Side-chain replacements in a minibinder for a bacterial PTS EIIA domain

The target was a bacterial PTS EIIA type-2 domain-containing protein.

Target sequence: MQLKISEYLRPEAIIMEIKAKDKIAAINELVDHMVRNKLVSNGEEFVKALAKRENLESTGIGDGIAIPHARTNAVEDLILAFARSPKGIDFSSIDGKPSHIIFLIASPEGKKSEYIMALAKLSRFLRKHAVRELLRNAKDPVDVMDIVKKNEE

Starting minibinder sequence: SEEEEKEEVKRLARKALKLAREYAEIKEKGGDDSLYPETKEAKEELAEILKKVGLEEYAEVVEEKEYWLKERPGNTASIIEILAEVLEGI

Backbone model:
């Protein structure tokens, strides 16, 4: 089965300007947004899983990108969320620089194959400089969705 | 044979996992990179067999640069663990 990350990202899970200044605040703000938009019901459990994973080893992978991720039954299926921080967020990134593009991935425990494929595809997608530039200049959530759809293959 | 190829995939996945875990443990304790070359080779060997048997999407999981072995060995070990569990079911 060919996995397309655009199928798991909803416009309602997109924050064009996240206010958080550190990685745990960013996770809380993203999850709160998803709860307000009825994408996740147990926000507390979801934050706990993401924070636990982040605290083991930072997901700030450099080039302005962080990919907070966790397997947790707080979500019912593989789900992605996106946030952009114009000022940057301290994710303790590999290159020591702030993260401006945050992509969150989560799945229930039983969706192992989909989870690792989505994480790999997303990481490969975000390593393309042209894609990062498009995302930083995206105007709204629909634009983000179009960029993902056009460049995920 | 197909059975022999499936067993080779599983064997190489277990090898890569064992090395990735050992390396991550050493790095967590402030240790050196002495296991880096062998762990990198094991990951590459796993990726090659996965491509050979038509499991290219799984090979991409192993080749992903975001889980750079030296910089985030714990992330690398975690992903290989999940992959190894998936591959045990083939």
């Amino acid at each position: 089965m060919q996995l397309k990350i655009s199928e798991y990202l909803r416009p309602e899970a997109i924050i064009m300007e996240i206010k958080a200044k550190d990685k745990i605040a960013a996770i809380n703000e993203l999850v709160d947004h998803m709860v307000r938009n009825k994408l996740v019901s147990n926000g507390e459990e979801f934050v706990k899983a993401l924070a636990k994973r982040e605290n083991l080893e930072s997901t700030g992978i450099g080039d302005g990108i962080a990919i907070p991720h966790a397997r947790t039954n707080a979500v019912e299926d593989l789900i992605l969320a996106f946030a952009r921080s114009p000022k940057g967020i301290d994710f303790s990134s590999i290159d020591g620089k702030p993260s401006h593009i945050i992509f969150l991935i989560a799945s229930p425990e039983g969706k192992k194959s989909e989870y690792i494929m989505a994480l790999a595809k997303l990481s490969r997608f975000l390593r393309k400089h042209a894609v990062r530039e498009l995302l930083r200049n995206a105007k709204d959530p629909v634009d983000v969705m179009d960029i993902v759809k056009k460049n995920e293959e | 044979s197909e059975e022999e190829e499936k067993e080779e995939v599983k064997r190489l996945a277990r090898k890569a996992l064992k090395l990735a875990r050992e390396y991550a443990e050493i790095k967590e304790k402030g240790g050196d990179d002495s296991l880096y070359p062998e762990t990198k080779e094991a990951k590459e060997e796993l990726a090659e067999i996965l491509k050979k048997v038509g499991l290219e999407e799984y090979a991409e999981v192993v080749e992903e640069k975001e889980y750079w072995l030296k910089e985030r060995p714990g992330n690398t070990a975690s992903i290989i663990e999940i992959l190894a569990e998936v591959l045990e079911g083939i």

All structures and outcomes described here came from computational prediction, not from an assay.

The first variant carried E66A, in helix 3 of the binder. Compared with the incumbent, at this point the starting design, it was predicted to bind far more weakly. E66 had made no lasting contact with the target, yet with alanine in its place the binder could not be positioned reliably at all. The contacts did not explain so large a loss, and the starting design remained the incumbent.

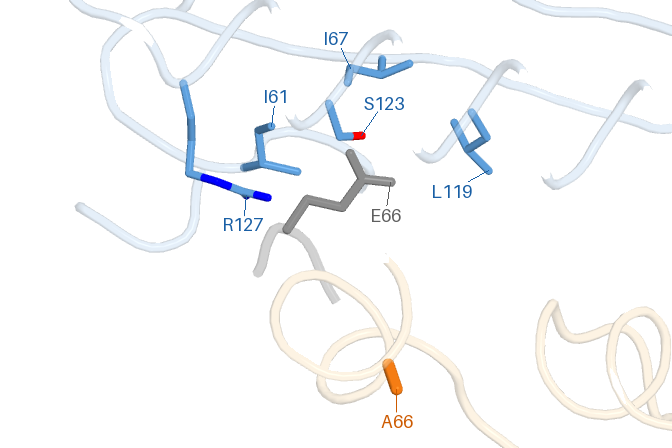
E66A overlaid on the earlier design's pose near target I61, L119, S123 and R127, with the old side chain gray, the new one orange and target residues blue. In every panel, a dashed line is a polar contact in that particular model; only those that persist from model to model count as bonds in the text.

Once E64R was in helix 3 of the starting design, predicted affinity was much lower. The binder's E64 had formed a salt bridge with target R127, whereas the arginine variant had no dependable binding geometry. Reversing the charge probably exchanged attraction for repulsion, since target R124 lay nearby as well. E64 was retained.

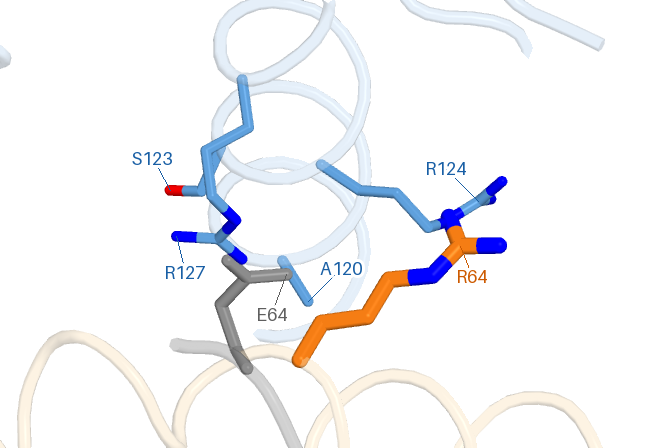
E64R overlaid on the earlier design's pose, with target A120, S123, R124 and R127.

With E66K, modelled binding went down sharply. As with alanine, there was no steady contact with the target to lose, but the arrangement of the complex became uncertain. An indirect effect on the binder's helices or overall charge was conceivable, though nothing in the contacts established one. The incumbent stood.

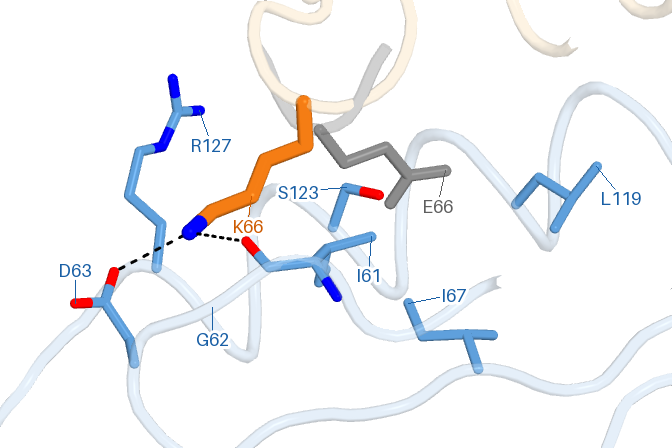
E66K, with surrounding target residues including I61, D63, L119, S123 and R127.

The replacement S78E, in binder helix 4, improved predicted binding to the target. The short serine had not engaged the target consistently. Glutamate reached farther, lying against target R53, forming a salt bridge with it and making a hydrogen bond to target H69. Elsewhere, binder I79 lost touch with target L119, and binder V86 with target S113. The new polar contacts apparently outweighed these losses, as might be expected when a carboxylate is brought within reach of an arginine. This variant became the incumbent.

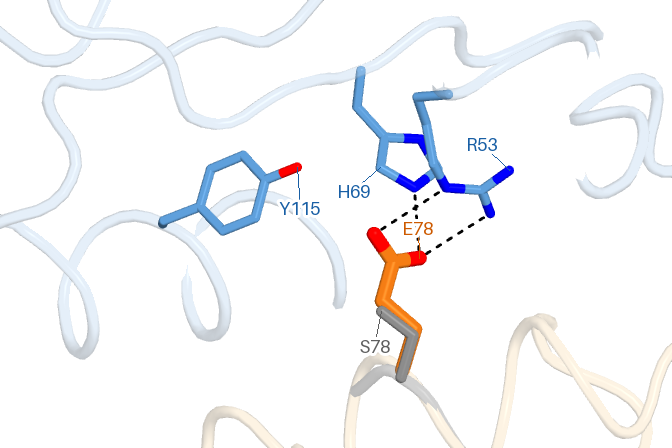
S78E, with target R53, H69 and Y115.

The next variant combined Y58F in helix 3 with N75S and E78H in helix 4. Due to these replacements, the predicted interaction was severely undermined. In the incumbent, binder Y58 had hydrogen-bonded to target S113 while resting against it and M117. Binder N75 had hydrogen-bonded to target R53, E57 and the backbone of S58, and binder E78 had engaged target R53 and H69. The variant gave no trustworthy model of the complex. Phenylalanine lacks the tyrosine hydroxyl, serine is shorter than asparagine, and histidine cannot supply the negative charge of glutamate, but the loss could not be assigned to any one of them. None was carried forward.

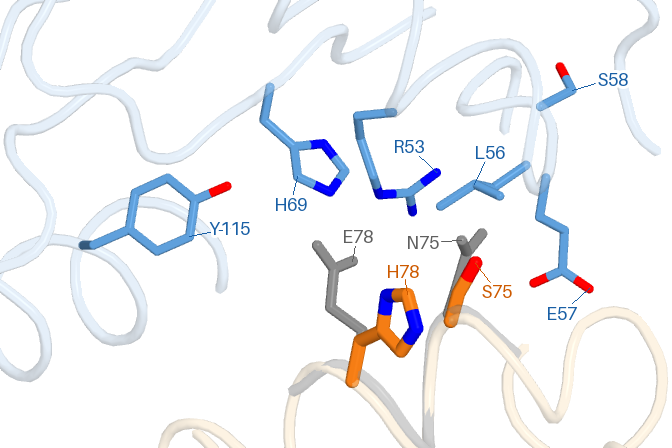
E78H and N75S overlaid on the earlier design's pose, with target R53, E57, S58 and H69.

The E85W replacement, in helix 4, seemed to hurt predicted binding badly. The binder's E85 had formed a salt bridge with target K112, and with tryptophan there the binder found no well-defined place on the target. A bulky, neutral ring cannot pair with a lysine as a carboxylate does, so lost charge complementarity, crowding or both may have been responsible. The incumbent kept E85.

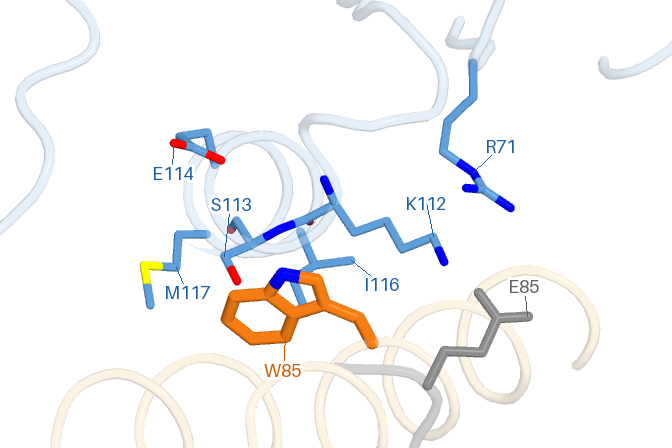
E85W overlaid on the earlier design's pose, with target residues including R71, K112, S113 and I116.

Set against the incumbent, the E64K variant was predicted to bind much more weakly. In the incumbent, binder E64 lay along target A120, S123 and R124, with a salt bridge to R124. The lysine held no stable contact with the target, and a new salt bridge between binder E85 and target R71 did not compensate. Both basic residues tried at position 64 had now fared poorly, which suggested that the target's R124 and R127 called for an opposite charge. The glutamate stayed.

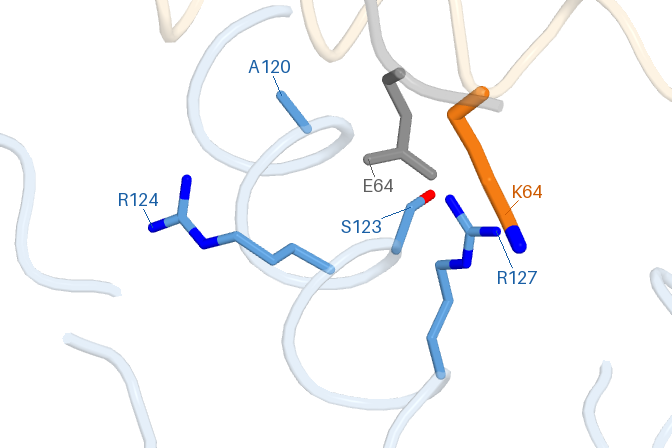
E64K, with target A120, S123, R124 and R127.

Once K65Y was in helix 3, computed affinity was higher. The binder's K65 had no persistent target contact in the incumbent, whereas the tyrosine settled against target A120. An alanine leaves room on the face of a helix that a broad aromatic ring can cover. Neighboring binder residues also became engaged: E64 and W68 each gained a hydrogen bond to target S123, and Y67 came to rest on target R127. Binder N75 gave up its hydrogen bond to the backbone of target S58. The benefit may therefore have come from a better seating of this whole stretch of helix as well as from the ring itself. The variant, now carrying S78E and K65Y, became the incumbent.

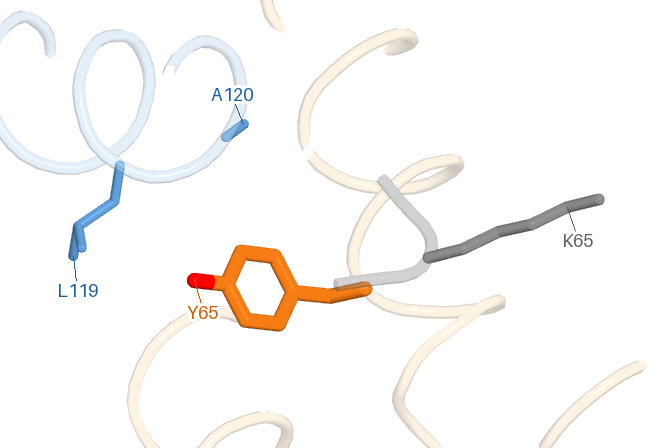
K65Y, with the old binder overlaid on the new pose beside target L119 and A120.

With V86E, near the end of helix 4, predicted binding went down. The binder's valine had rested against target K112. Glutamate kept that contact and added a hydrogen bond to target S113, but formed no salt bridge with the lysine. One possible reading was that the hydrogen bond did not repay the cost of drawing a charged group out of water, next to the already acidic binder E85. An added contact thus did not guarantee a better design, and V86 was retained.

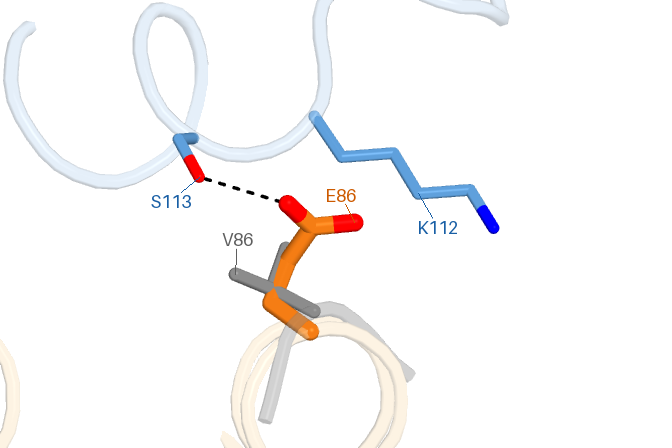
V86E, with target K112 and S113.

The replacement W68V, in helix 3, impaired modelled binding to the target. The binder's tryptophan had spanned target I61, I94 and R127 and hydrogen-bonded to target S123. Valine reached only I94, and binder Y65 also lost its contact with target A120. Binder E60 gained a salt bridge with target R124, and binder N75 recovered its bond to the backbone of target S58, but these did not make up the difference. The site appeared to suit the indole, which offers both a wide nonpolar face and a hydrogen-bond donor, better than a small hydrophobic group. W68 stayed in the incumbent.

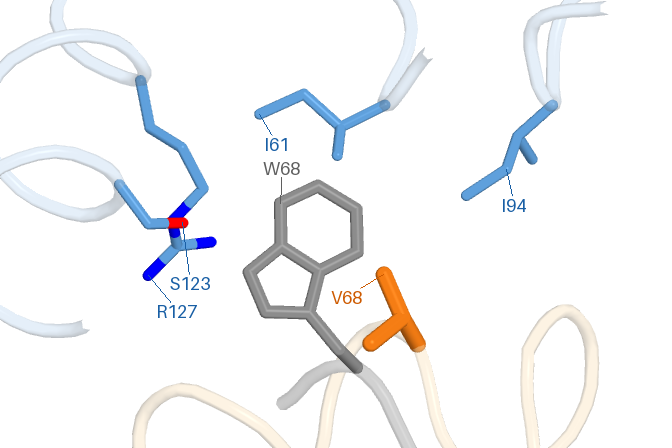
W68V, with target I61, I94, S123 and R127.

With E71K, at the end of helix 3, the predicted interaction was essentially undisturbed. Glutamate and lysine both lay against target I94, and neither formed a salt bridge with the target. The contact probably depended on the aliphatic stem that the two side chains share, so that the terminal charge mattered little, in contrast to binder position 64. The incumbent was left as it was.

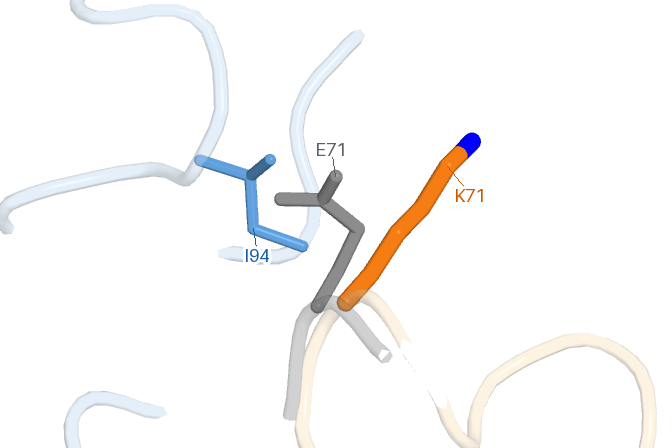
E71K, with target I94.

The next variant combined E66L and E71K in helix 3 with N75S in helix 4, and together they seemed to help predicted binding. Binder L66, like the glutamate before it, made no steady contact with the target, and K71 again lay against target I94. Binder S75 preserved the asparagine's hydrogen bond to target R53 and its own backbone's bond to target E57. It no longer packed against E57, but made a further hydrogen bond to that residue instead.

The small hydroxyl may have suited this polar site, and leucine may have favored the binder's helix, but neither was tested alone, and E71K by itself had made little difference. The gain could be credited only to the set. The result did show that position 66 need not be acidic in this background, and that N75S, also present in the earlier triple variant, was not harmful in every context. All three replacements entered the incumbent.

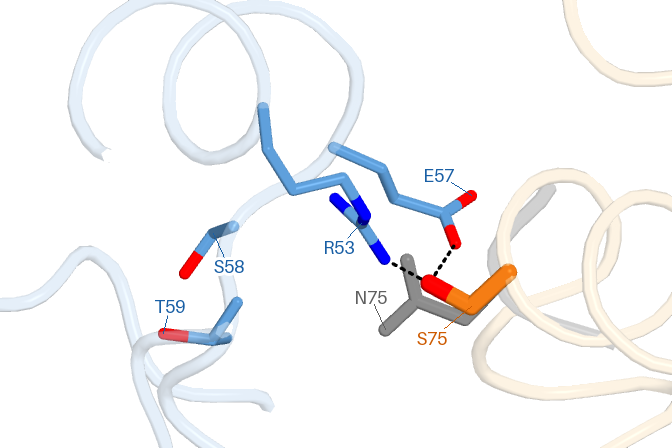
N75S, with target R53, E57, S58 and T59.

The G74K variant, altered at the start of helix 4, was predicted to bind about as well as the incumbent. The binder's glycine had hydrogen-bonded to target E57 through its backbone. Lysine preserved that bond, lay along target L56 and E57, and added a hydrogen bond to the backbone of L56. These additions brought no clear gain, perhaps because restraining a long, flexible side chain costs about as much as such contacts return. G74 was kept.

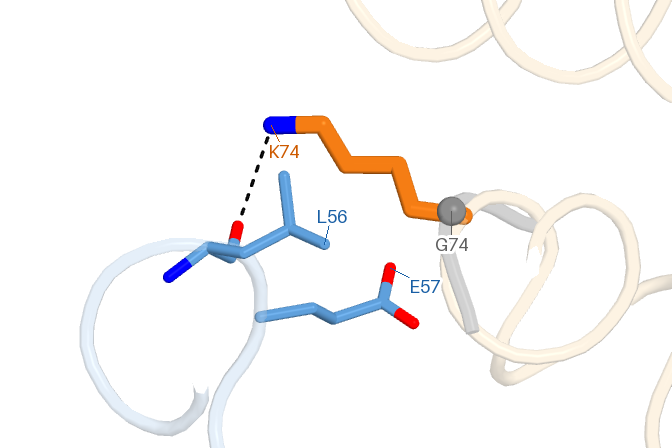
G74K, with target L56 and E57.

Once E57Q was in the binder's helix 3, expected affinity was practically unchanged. The binder's E57 had touched target Q2 and M117, while glutamine touched only M117. The two side chains are similar in size, and the glutamate had formed no salt bridge with the target, so its charge and its contact with Q2 probably contributed little. The replacement was not adopted.

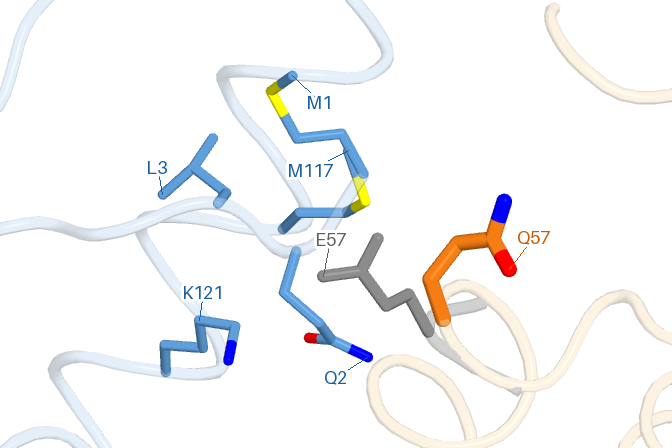
E57Q in the binder, with target M1, Q2, L3, M117 and K121.

With K71R, modelled binding stayed about level. The binder's arginine lay against target I94, just as lysine and glutamate had. This supported the inference that the position supplied a modest nonpolar contact, whichever charged group ended the side chain. The incumbent kept K71.

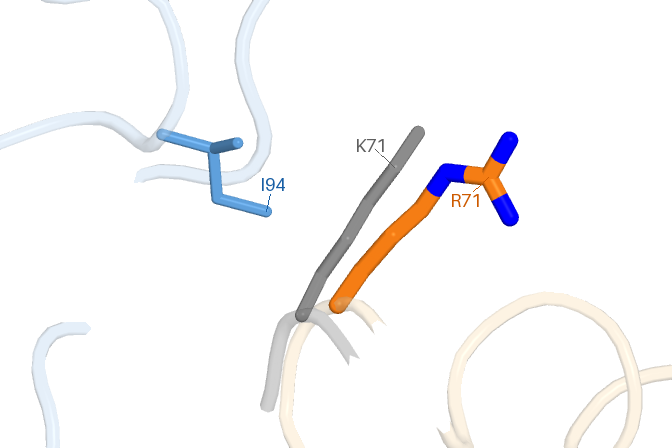
K71R, with target I94.

The best design overall carried K65Y, E66L, E71K, N75S and S78E. It was predicted to bind far better than the starting design, and its interface was modelled with confidence.

Final minibinder sequence: SEEEEKEEVKRLARKALKLAREYAEIKEKGGDDSLYPETKEAKEELAEILKKVGLEEYAEVVEEYLYWLKKRPGSTAEIIEILAEVLEGI

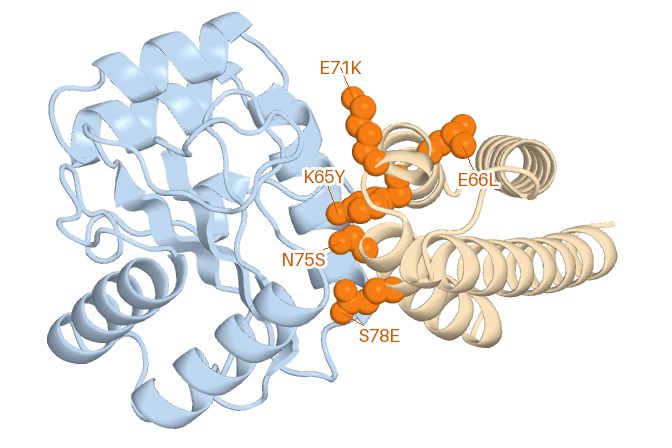
The whole final complex, with the target pale blue, the binder pale orange and the side chains that differ from the start as orange spheres.

Taken together, the predictions favored a binder that covered the target's nonpolar surface and met the flanking basic residues with acidic side chains. The acidic positions were binder E64, facing target R124 and R127, E78, facing target R53, and E85, facing target K112. Binder E60 also paired with target R124, although it was never varied. Aromatic side chains were favored at binder position 65, over target A120, and at position 68, where tryptophan reached target I61, I94, S123 and R127. Binder Y58, V61, I79, I82 and L83 gathered around target I116, and binder R72 hydrogen-bonded to the backbone of target S58, G60 and S92, but none of these was tested on its own. The best design also had a small polar serine at position 75, bonding to target R53 and E57, and leucine at 66, both supported only in combination.

Binder positions 57, 71 and 74 tolerated the replacements tried without clear benefit. The predictions argued against a positive charge at 64, tryptophan in place of the acid at 85, shrinking W68 to valine and exchanging the nonpolar V86 for glutamate. They also disfavored alanine or lysine at 66 in the starting design, even though that position had no steady contact with the target.